Editing a nanobody against a Chloroflexota DUF2489 protein

The target is a DUF2489 domain-containing protein from Chloroflexota, possibly just one domain of it. The site lies on its helices, where acidic side chains sit among glycines and hydrophobic residues. The binder is a 126-residue nanobody, numbered sequentially rather than by an antibody scheme. All structures and outcomes here are computed, not measured, and may be mistaken.

Target sequence: MTDHILKEIEKIGGWAEELIHKTQDMQQDDAQQVYAAAEELYHVWQTILNTEQLTPDEAIQAMKELRRPLNTISGFTHPHVVSQYENIPDDIQKLYQRIQSSSARLVNEMMDALGI

Starting nanobody: EVQLVESGGGLVQPGGSLRLSCAASGRTSSIYFMAWFRQAPGQEREFVAGIKVFRGRTLYADSVRGRFTNSRDNSKNTLYLQMNSLRAEDTAVYYCAARTRPVGGNPEDPSSVDYWGQGTLVTVSS

Predicted complex (target, then binder):
Amino acid sequence: MTDHILKEIEKIGGWAEELIHKTQDMQQDDAQQVYAAAEELYHVWQTILNTEQLTPDEAIQAMKELRRPLNTISGFTHPHVVSQYENIPDDIQKLYQRIQSSSARLVNEMMDALGI
Amino acid sequence: EVQLVESGGGLVQPGGSLRLSCAASGRTSSIYFMAWFRQAPGQEREFVAGIKVFRGRTLYADSVRGRFTNSRDNSKNTLYLQMNSLRAEDTAVYYCAARTRPVGGNPEDPSSVDYWGQGTLVTVSS
């Protein structure tokens, strides 16, 4: 299907995969966590899309399930964490910035889609 | 729960082609990875081809790379295996497989599979 939230999650996955290929050691391990969280987020959102009408309480609960992978993505790509890696090339710095910006927008977009 | 039903098996001559289908039903949104495995008599199940639902990445066993094509129709929850240039050693029961957990181990290992279909027989014989 053509859900824009699913497409944005796939972009995060793609950017995380680029990080995995271009980094080593702890930075690479952290990028693998971001990729796994994007995959989890994708499947949680897809499950929500397949659910007929949510009550307000169910929407709040759905958002709680989405927050864990979202927090993982934003946490490992947070400027404070990224600044602790040595000598990050500009192209890699931009990947982190794209992931961080996209995850922040996703929080708002998901809340809006759930009517909360 | 997930149910998997294979179809499309049959008898084909060496060098021929065959297309297998696997229809998934039930909690299909929980599927992270779908795959084909095969088992010849007296052998263990071996990985043939797989596809990750997230971003559609495909994996192939070396023995089938270039001859088999794995694809998935998300709208029908159907996995396909197009088999070309078939050889006698491709004769086996082909099983559809689904994993409902993130790929955290070797996805080609049969022990990583959560759901199996009942299988469809492919016989390659002159």

Each round edits the best design so far, called the reference, and is compared with it. Edits always refer to the binder, whose loops are CDR1, CDR2 and CDR3.

Is the p.Phe54Leu variant predicted to bind worse than the starting reference? Yes, far worse. In CDR2, Phe54 nestles against the target's Ile9, Glu10, Gly13, Tyr35, Ala38, Glu39 and Tyr42. With leucine the binder has no reliable placement, perhaps because a smaller, nonplanar side chain fills this pocket poorly.

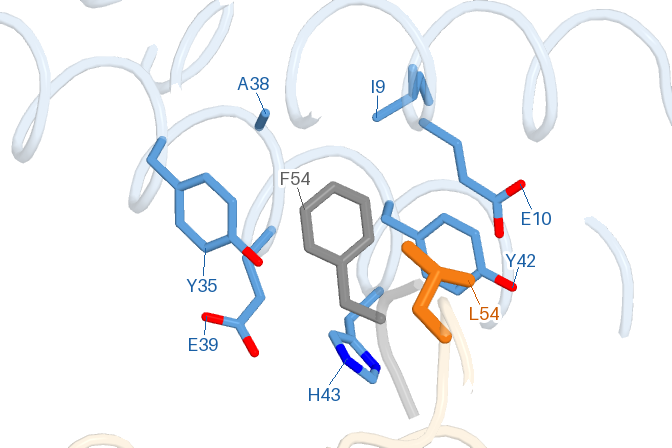
The p.Phe54Leu edit is overlaid on the earlier pose near Ile9 and Tyr42, with the old side chain gray, the new one orange and target residues blue. Throughout, dashed lines are the polar contacts of just the one model drawn; the text counts only contacts that most of the models share.

Does p.Phe54Ile improve predicted binding? No, binding declines sharply, and the pose becomes uncertain. Isoleucine is hydrophobic too, but it branches near the backbone and probably cannot reproduce the ring's broad packing.

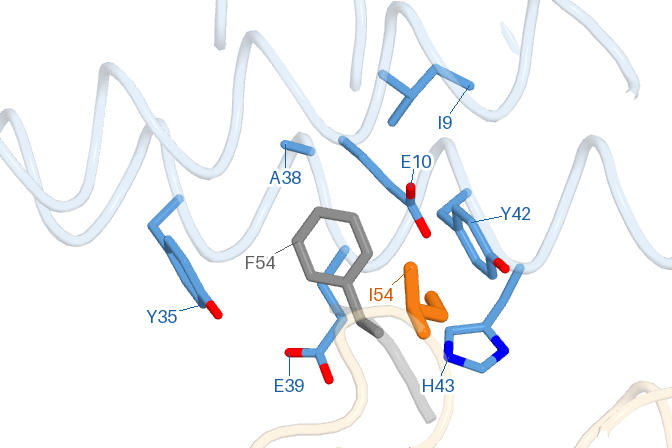
The p.Phe54Ile edit is overlaid on the earlier pose near target Tyr35, Ala38 and Tyr42.

Does p.Arg55Tyr weaken or strengthen the modelled association? It weakens it greatly. Arg55, in CDR2, hydrogen bonds to the backbone of target Glu10, rests against Glu10 and Gly13, and forms a salt bridge with Glu17. Tyrosine has no positive charge for that bridge, which may explain why no dependable pose emerges.

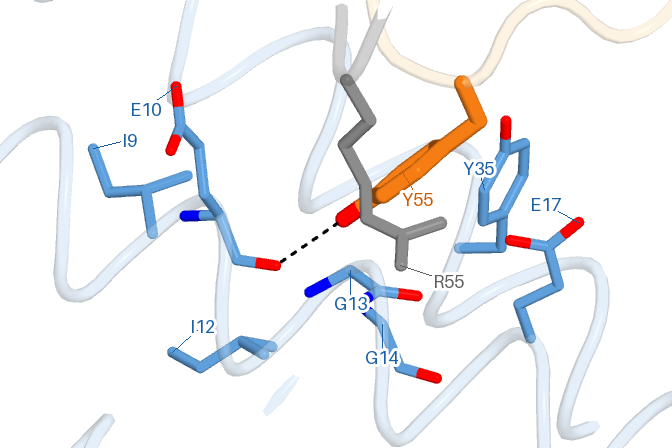
The p.Arg55Tyr edit is shown with target Glu10, Gly13 and Glu17.

Is p.Lys52Tyr expected to bind worse than the reference? Yes, much worse. Lys52, also in CDR2, only grazes target Tyr35 and Glu39, yet the variant cannot be placed with confidence. Such light contacts explain little, though a bulky ring might crowd the loop.

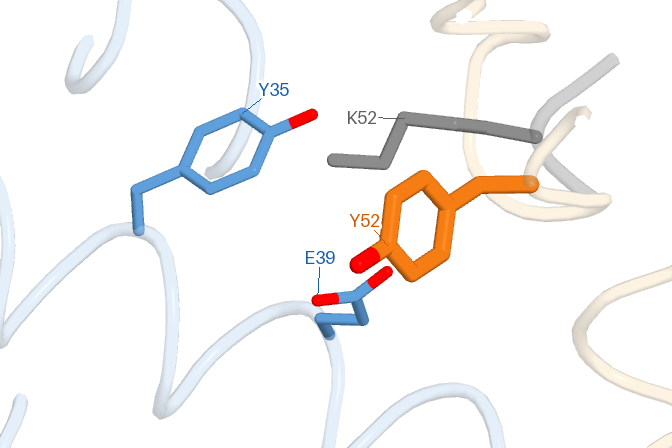
The p.Lys52Tyr edit is shown with target Tyr35 and Glu39.

Does p.Lys52Asn bring better predicted binding? No, binding declines, though less steeply than with tyrosine. The pose is again uncertain. Asparagine is short and neutral, so it may offer target Glu39 less than lysine does.

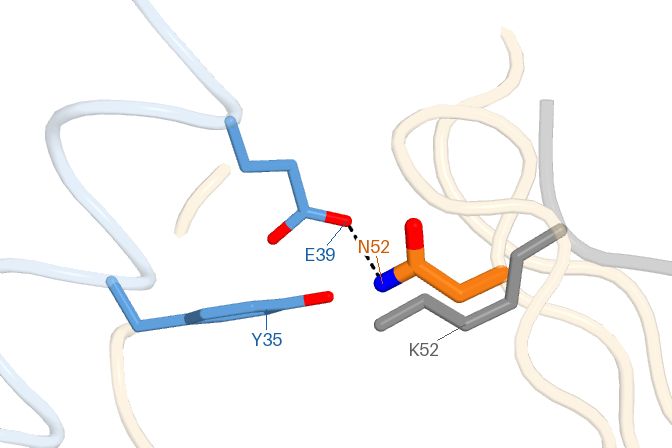
The p.Lys52Asn edit is shown with target Tyr35 and Glu39.

Does p.Tyr32Thr weaken or strengthen the predicted association? It strengthens it, and the variant becomes the reference. In CDR1, Tyr32 leans on target Glu39 and His43, whereas Thr32 keeps only His43. Losing a contact does not itself explain a gain, but the smaller residue may let the binder settle more comfortably.

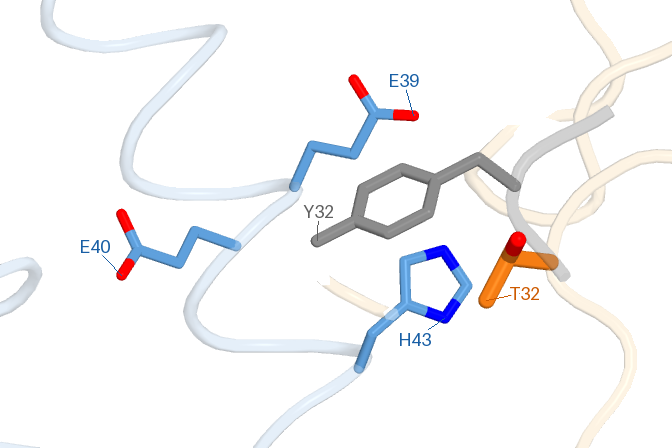
The p.Tyr32Thr edit is shown with target Glu39, Glu40 and His43.

Is p.Phe54Tyr computed to bind worse than this new reference? Yes, far worse, with no trustworthy pose. Tyrosine keeps the ring and adds only a hydroxyl. The pocket around target Ile9, Ala38 and Tyr42 may lack either room or a hydrogen-bond partner for it.

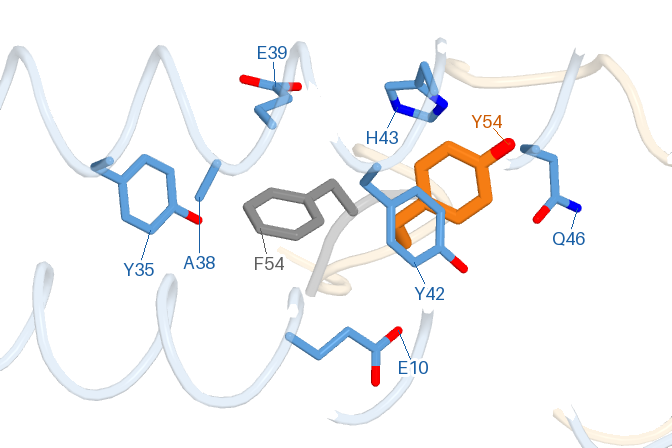
The p.Phe54Tyr edit is overlaid on the earlier pose near target Ala38, Glu39 and Tyr42.

With Thr32 in place, does p.Phe54Leu improve predicted binding? No, binding falls steeply again. Phe54 holds the same target contacts as before, and leucine leaves the pose unresolved, so the CDR1 edit does not appear to ease the need for the ring.

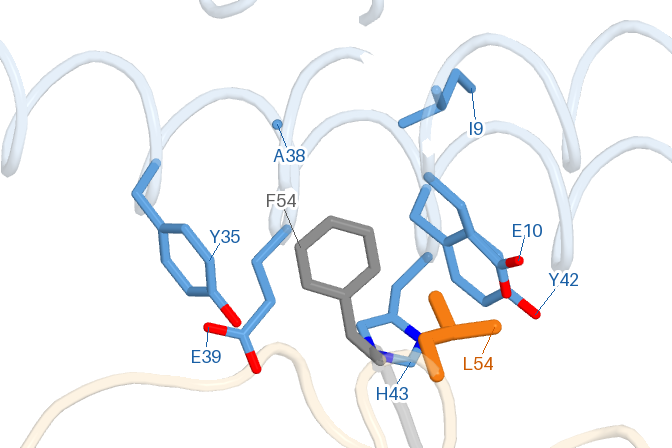
The p.Phe54Leu edit is overlaid on the earlier pose near target Ile9, Tyr35 and Tyr42.

Do p.Ser29Phe and p.Arg101Thr together weaken or strengthen the modelled association? They strengthen it, and both enter the reference. In CDR1, Ser29's hydrogen bond to target Asn50 gives way to Phe29 packing against the same residue. Position 101, in CDR3, has no lasting target contact before or after. The ring may cover more surface, but neither edit is tested alone, so neither can take the credit.

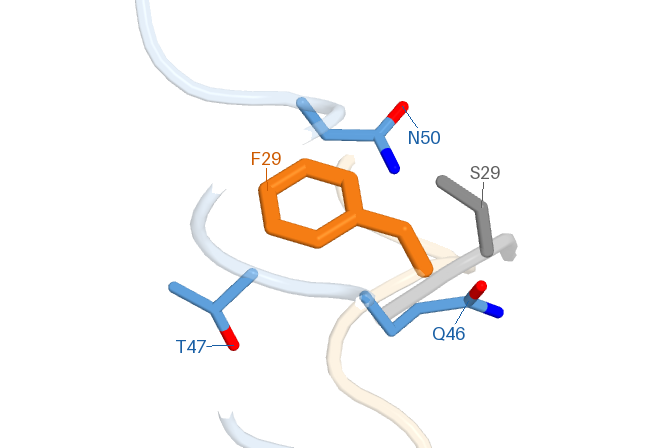
The p.Ser29Phe edit is shown with target Gln46, Thr47 and Asn50.

Is p.Arg55His predicted to bind worse than the reference? Yes, by a wide margin. Arg55 now lies against target Gly13 and Tyr35 while keeping its bonds to the Glu10 backbone and Glu17. Histidine, shorter and mostly neutral, gives no reliable pose. As with tyrosine, arginine's reach and charge are probably missed.

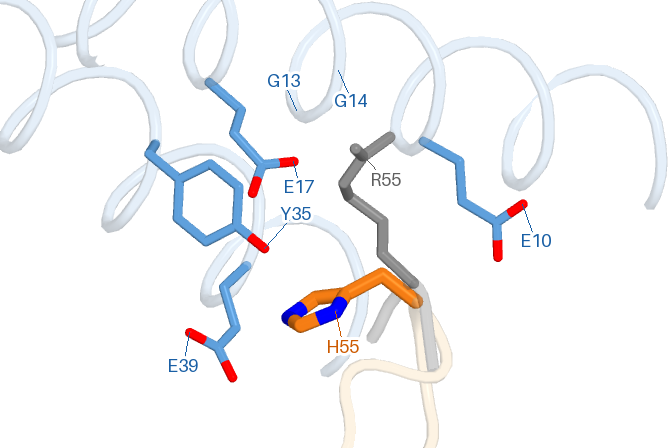
The p.Arg55His edit is overlaid on the earlier pose near target Glu10, Gly13 and Glu17.

Does p.Lys52His improve predicted binding? Yes, binding improves, and the edit is carried forward. Lys52 merely brushes target Glu39, while His52 forms a hydrogen bond to it. The compact ring may hold a donor at a distance and angle that lysine, tyrosine and asparagine do not match.

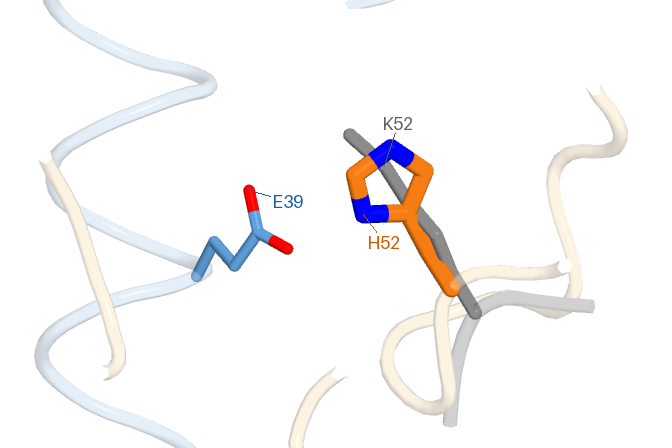
The p.Lys52His edit is shown with target Glu39.

Alongside His52, does p.Phe54Ile weaken or strengthen the computed association? It weakens it severely. Phe54 still occupies its pocket, and with isoleucine the placement is again doubtful. The nearby hydrogen bond apparently cannot make up for the missing ring.

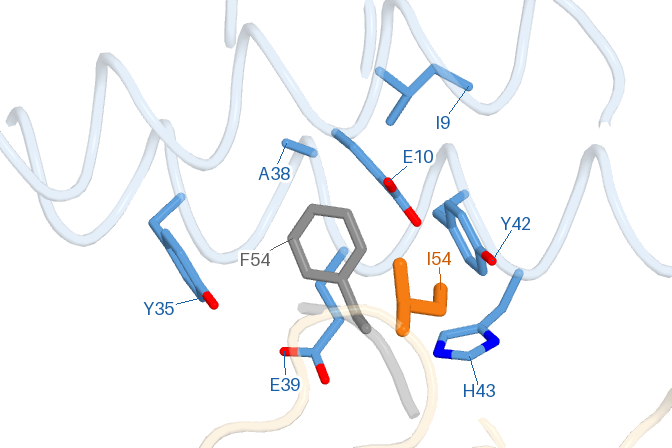
The p.Phe54Ile edit is overlaid on the earlier pose near target Ile9, Ala38 and Tyr42.

Is p.Phe54Arg expected to bind worse than the reference? Yes, far worse, and no convincing pose appears. Target Glu10 and Glu39 might seem to invite a positive charge, but Phe54 also touches Ile9, Ala38 and the tyrosines. Burying a charge among those is likely costly.

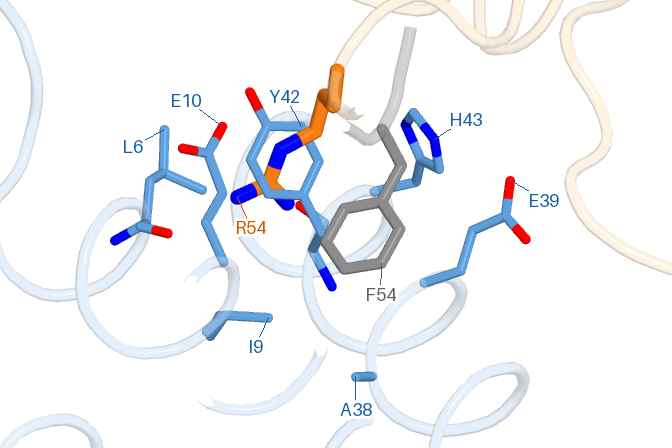
The p.Phe54Arg edit is overlaid on the earlier pose near target Ile9, Glu10 and Glu39.

Does p.Pro102Lys improve predicted binding? No, binding is about on a par, and the reference keeps proline. Neither residue at this CDR3 position touches the target consistently, so the added charge seems to find no partner.

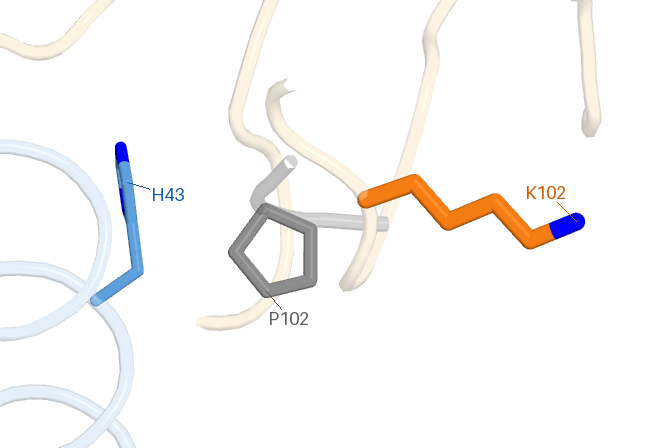
The p.Pro102Lys edit is shown with target His43.

Does p.Phe54Lys weaken or strengthen the predicted association? It weakens it greatly, leaving the pose uncertain. A slender, flexible chain with a charged tip is probably a poor substitute for a flat ring against target Tyr35, Ala38 and Tyr42.

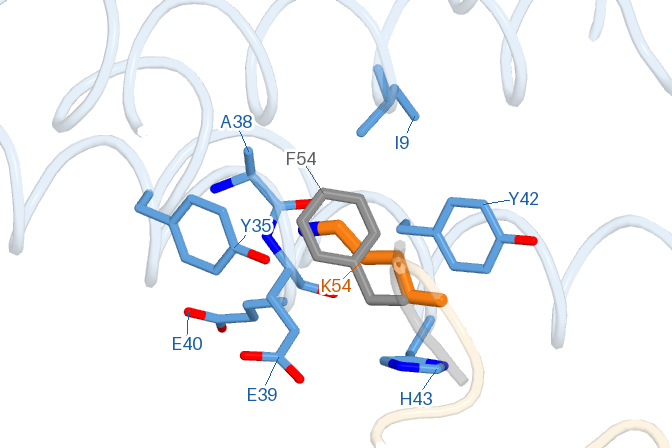
The p.Phe54Lys edit is overlaid on the earlier pose near target Tyr35, Glu39 and Tyr42.

Is the variant with p.Phe29Glu and p.Phe54Gly modelled to bind worse than the reference? Yes, much worse, with no dependable placement. Glutamate replaces a ring that now rests on target Thr47 and Asn50, and glycine leaves nothing to fill Phe54's pocket. Earlier rounds suggest that losing Phe54 could suffice, so the effect of Glu29 remains unknown.

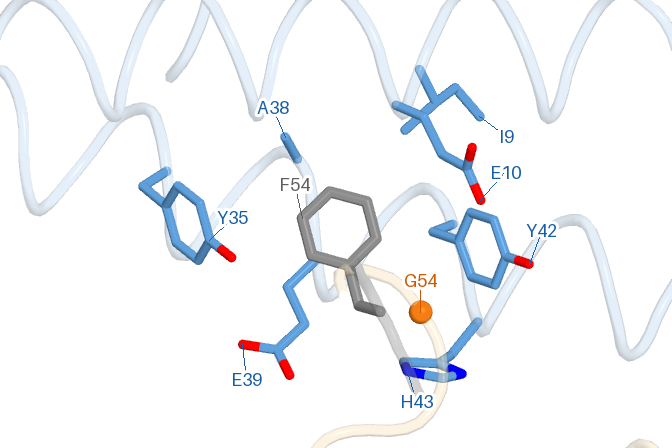
The p.Phe54Gly edit is overlaid on the earlier pose near target Ile9, Tyr35 and Tyr42.

Do p.His52Trp and p.Val103Asn together improve predicted binding? No, binding declines sharply, and the pose cannot be trusted. His52 hydrogen bonds to target Glu39, while Val103 in CDR3 has no regular target contact. Tryptophan may be too bulky, as tyrosine may be, but the two edits cannot be separated.

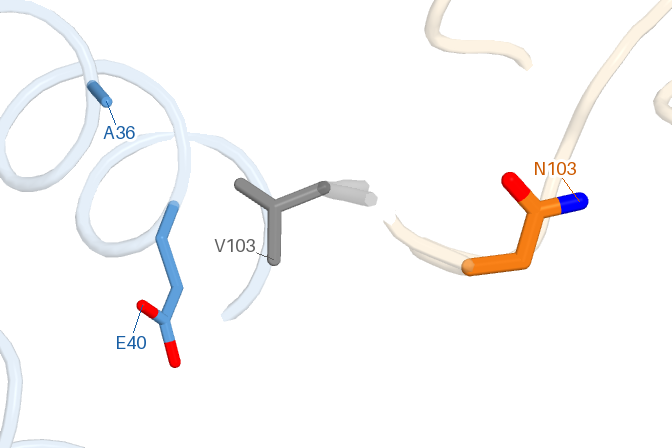
The p.Val103Asn edit is overlaid on the earlier pose near target Ala36 and Glu40.

Which design comes out best overall? It is the reference carrying p.Ser29Phe, p.Tyr32Thr, p.Lys52His and p.Arg101Thr. It is predicted to bind far better than the start, although its modelled interface is only moderately confident.

Final nanobody: EVQLVESGGGLVQPGGSLRLSCAASGRTFSITFMAWFRQAPGQEREFVAGIHVFRGRTLYADSVRGRFTNSRDNSKNTLYLQMNSLRAEDTAVYYCAARTTPVGGNPEDPSSVDYWGQGTLVTVSS

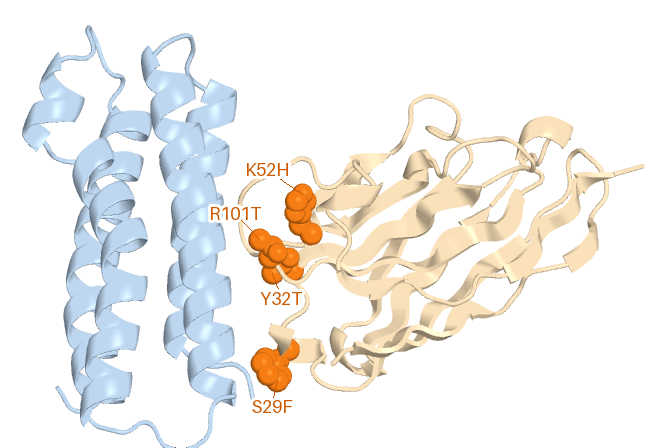
The final complex is shown with the target pale blue, the binder pale orange and side chains that differ from the start as orange spheres.

What does this target want from a binder? The predictions favor an interface carried by CDR2, with phenylalanine at 54 in the pocket around target Ile9, Tyr35, Ala38 and Tyr42. They favor long, positive arginine at 55 to reach the target's Glu10 backbone and Glu17, and histidine at 52 to hydrogen bond with Glu39. Two unedited binder residues add packing: Val53 against target His43, and Arg57, initially paired with Glu17, against Tyr35.

In CDR1, the predictions prefer small threonine to tyrosine at 32, beside target His43. Phenylalanine at 29 lies on target Thr47 and Asn50, though its predicted benefit is seen only together with binder Thr101. The edited CDR3 positions make no sustained contact. The choices the predictions disfavor are aliphatic, positively charged or hydroxyl-bearing replacements for Phe54, tyrosine or histidine at 55, and tyrosine, asparagine and possibly tryptophan at 52.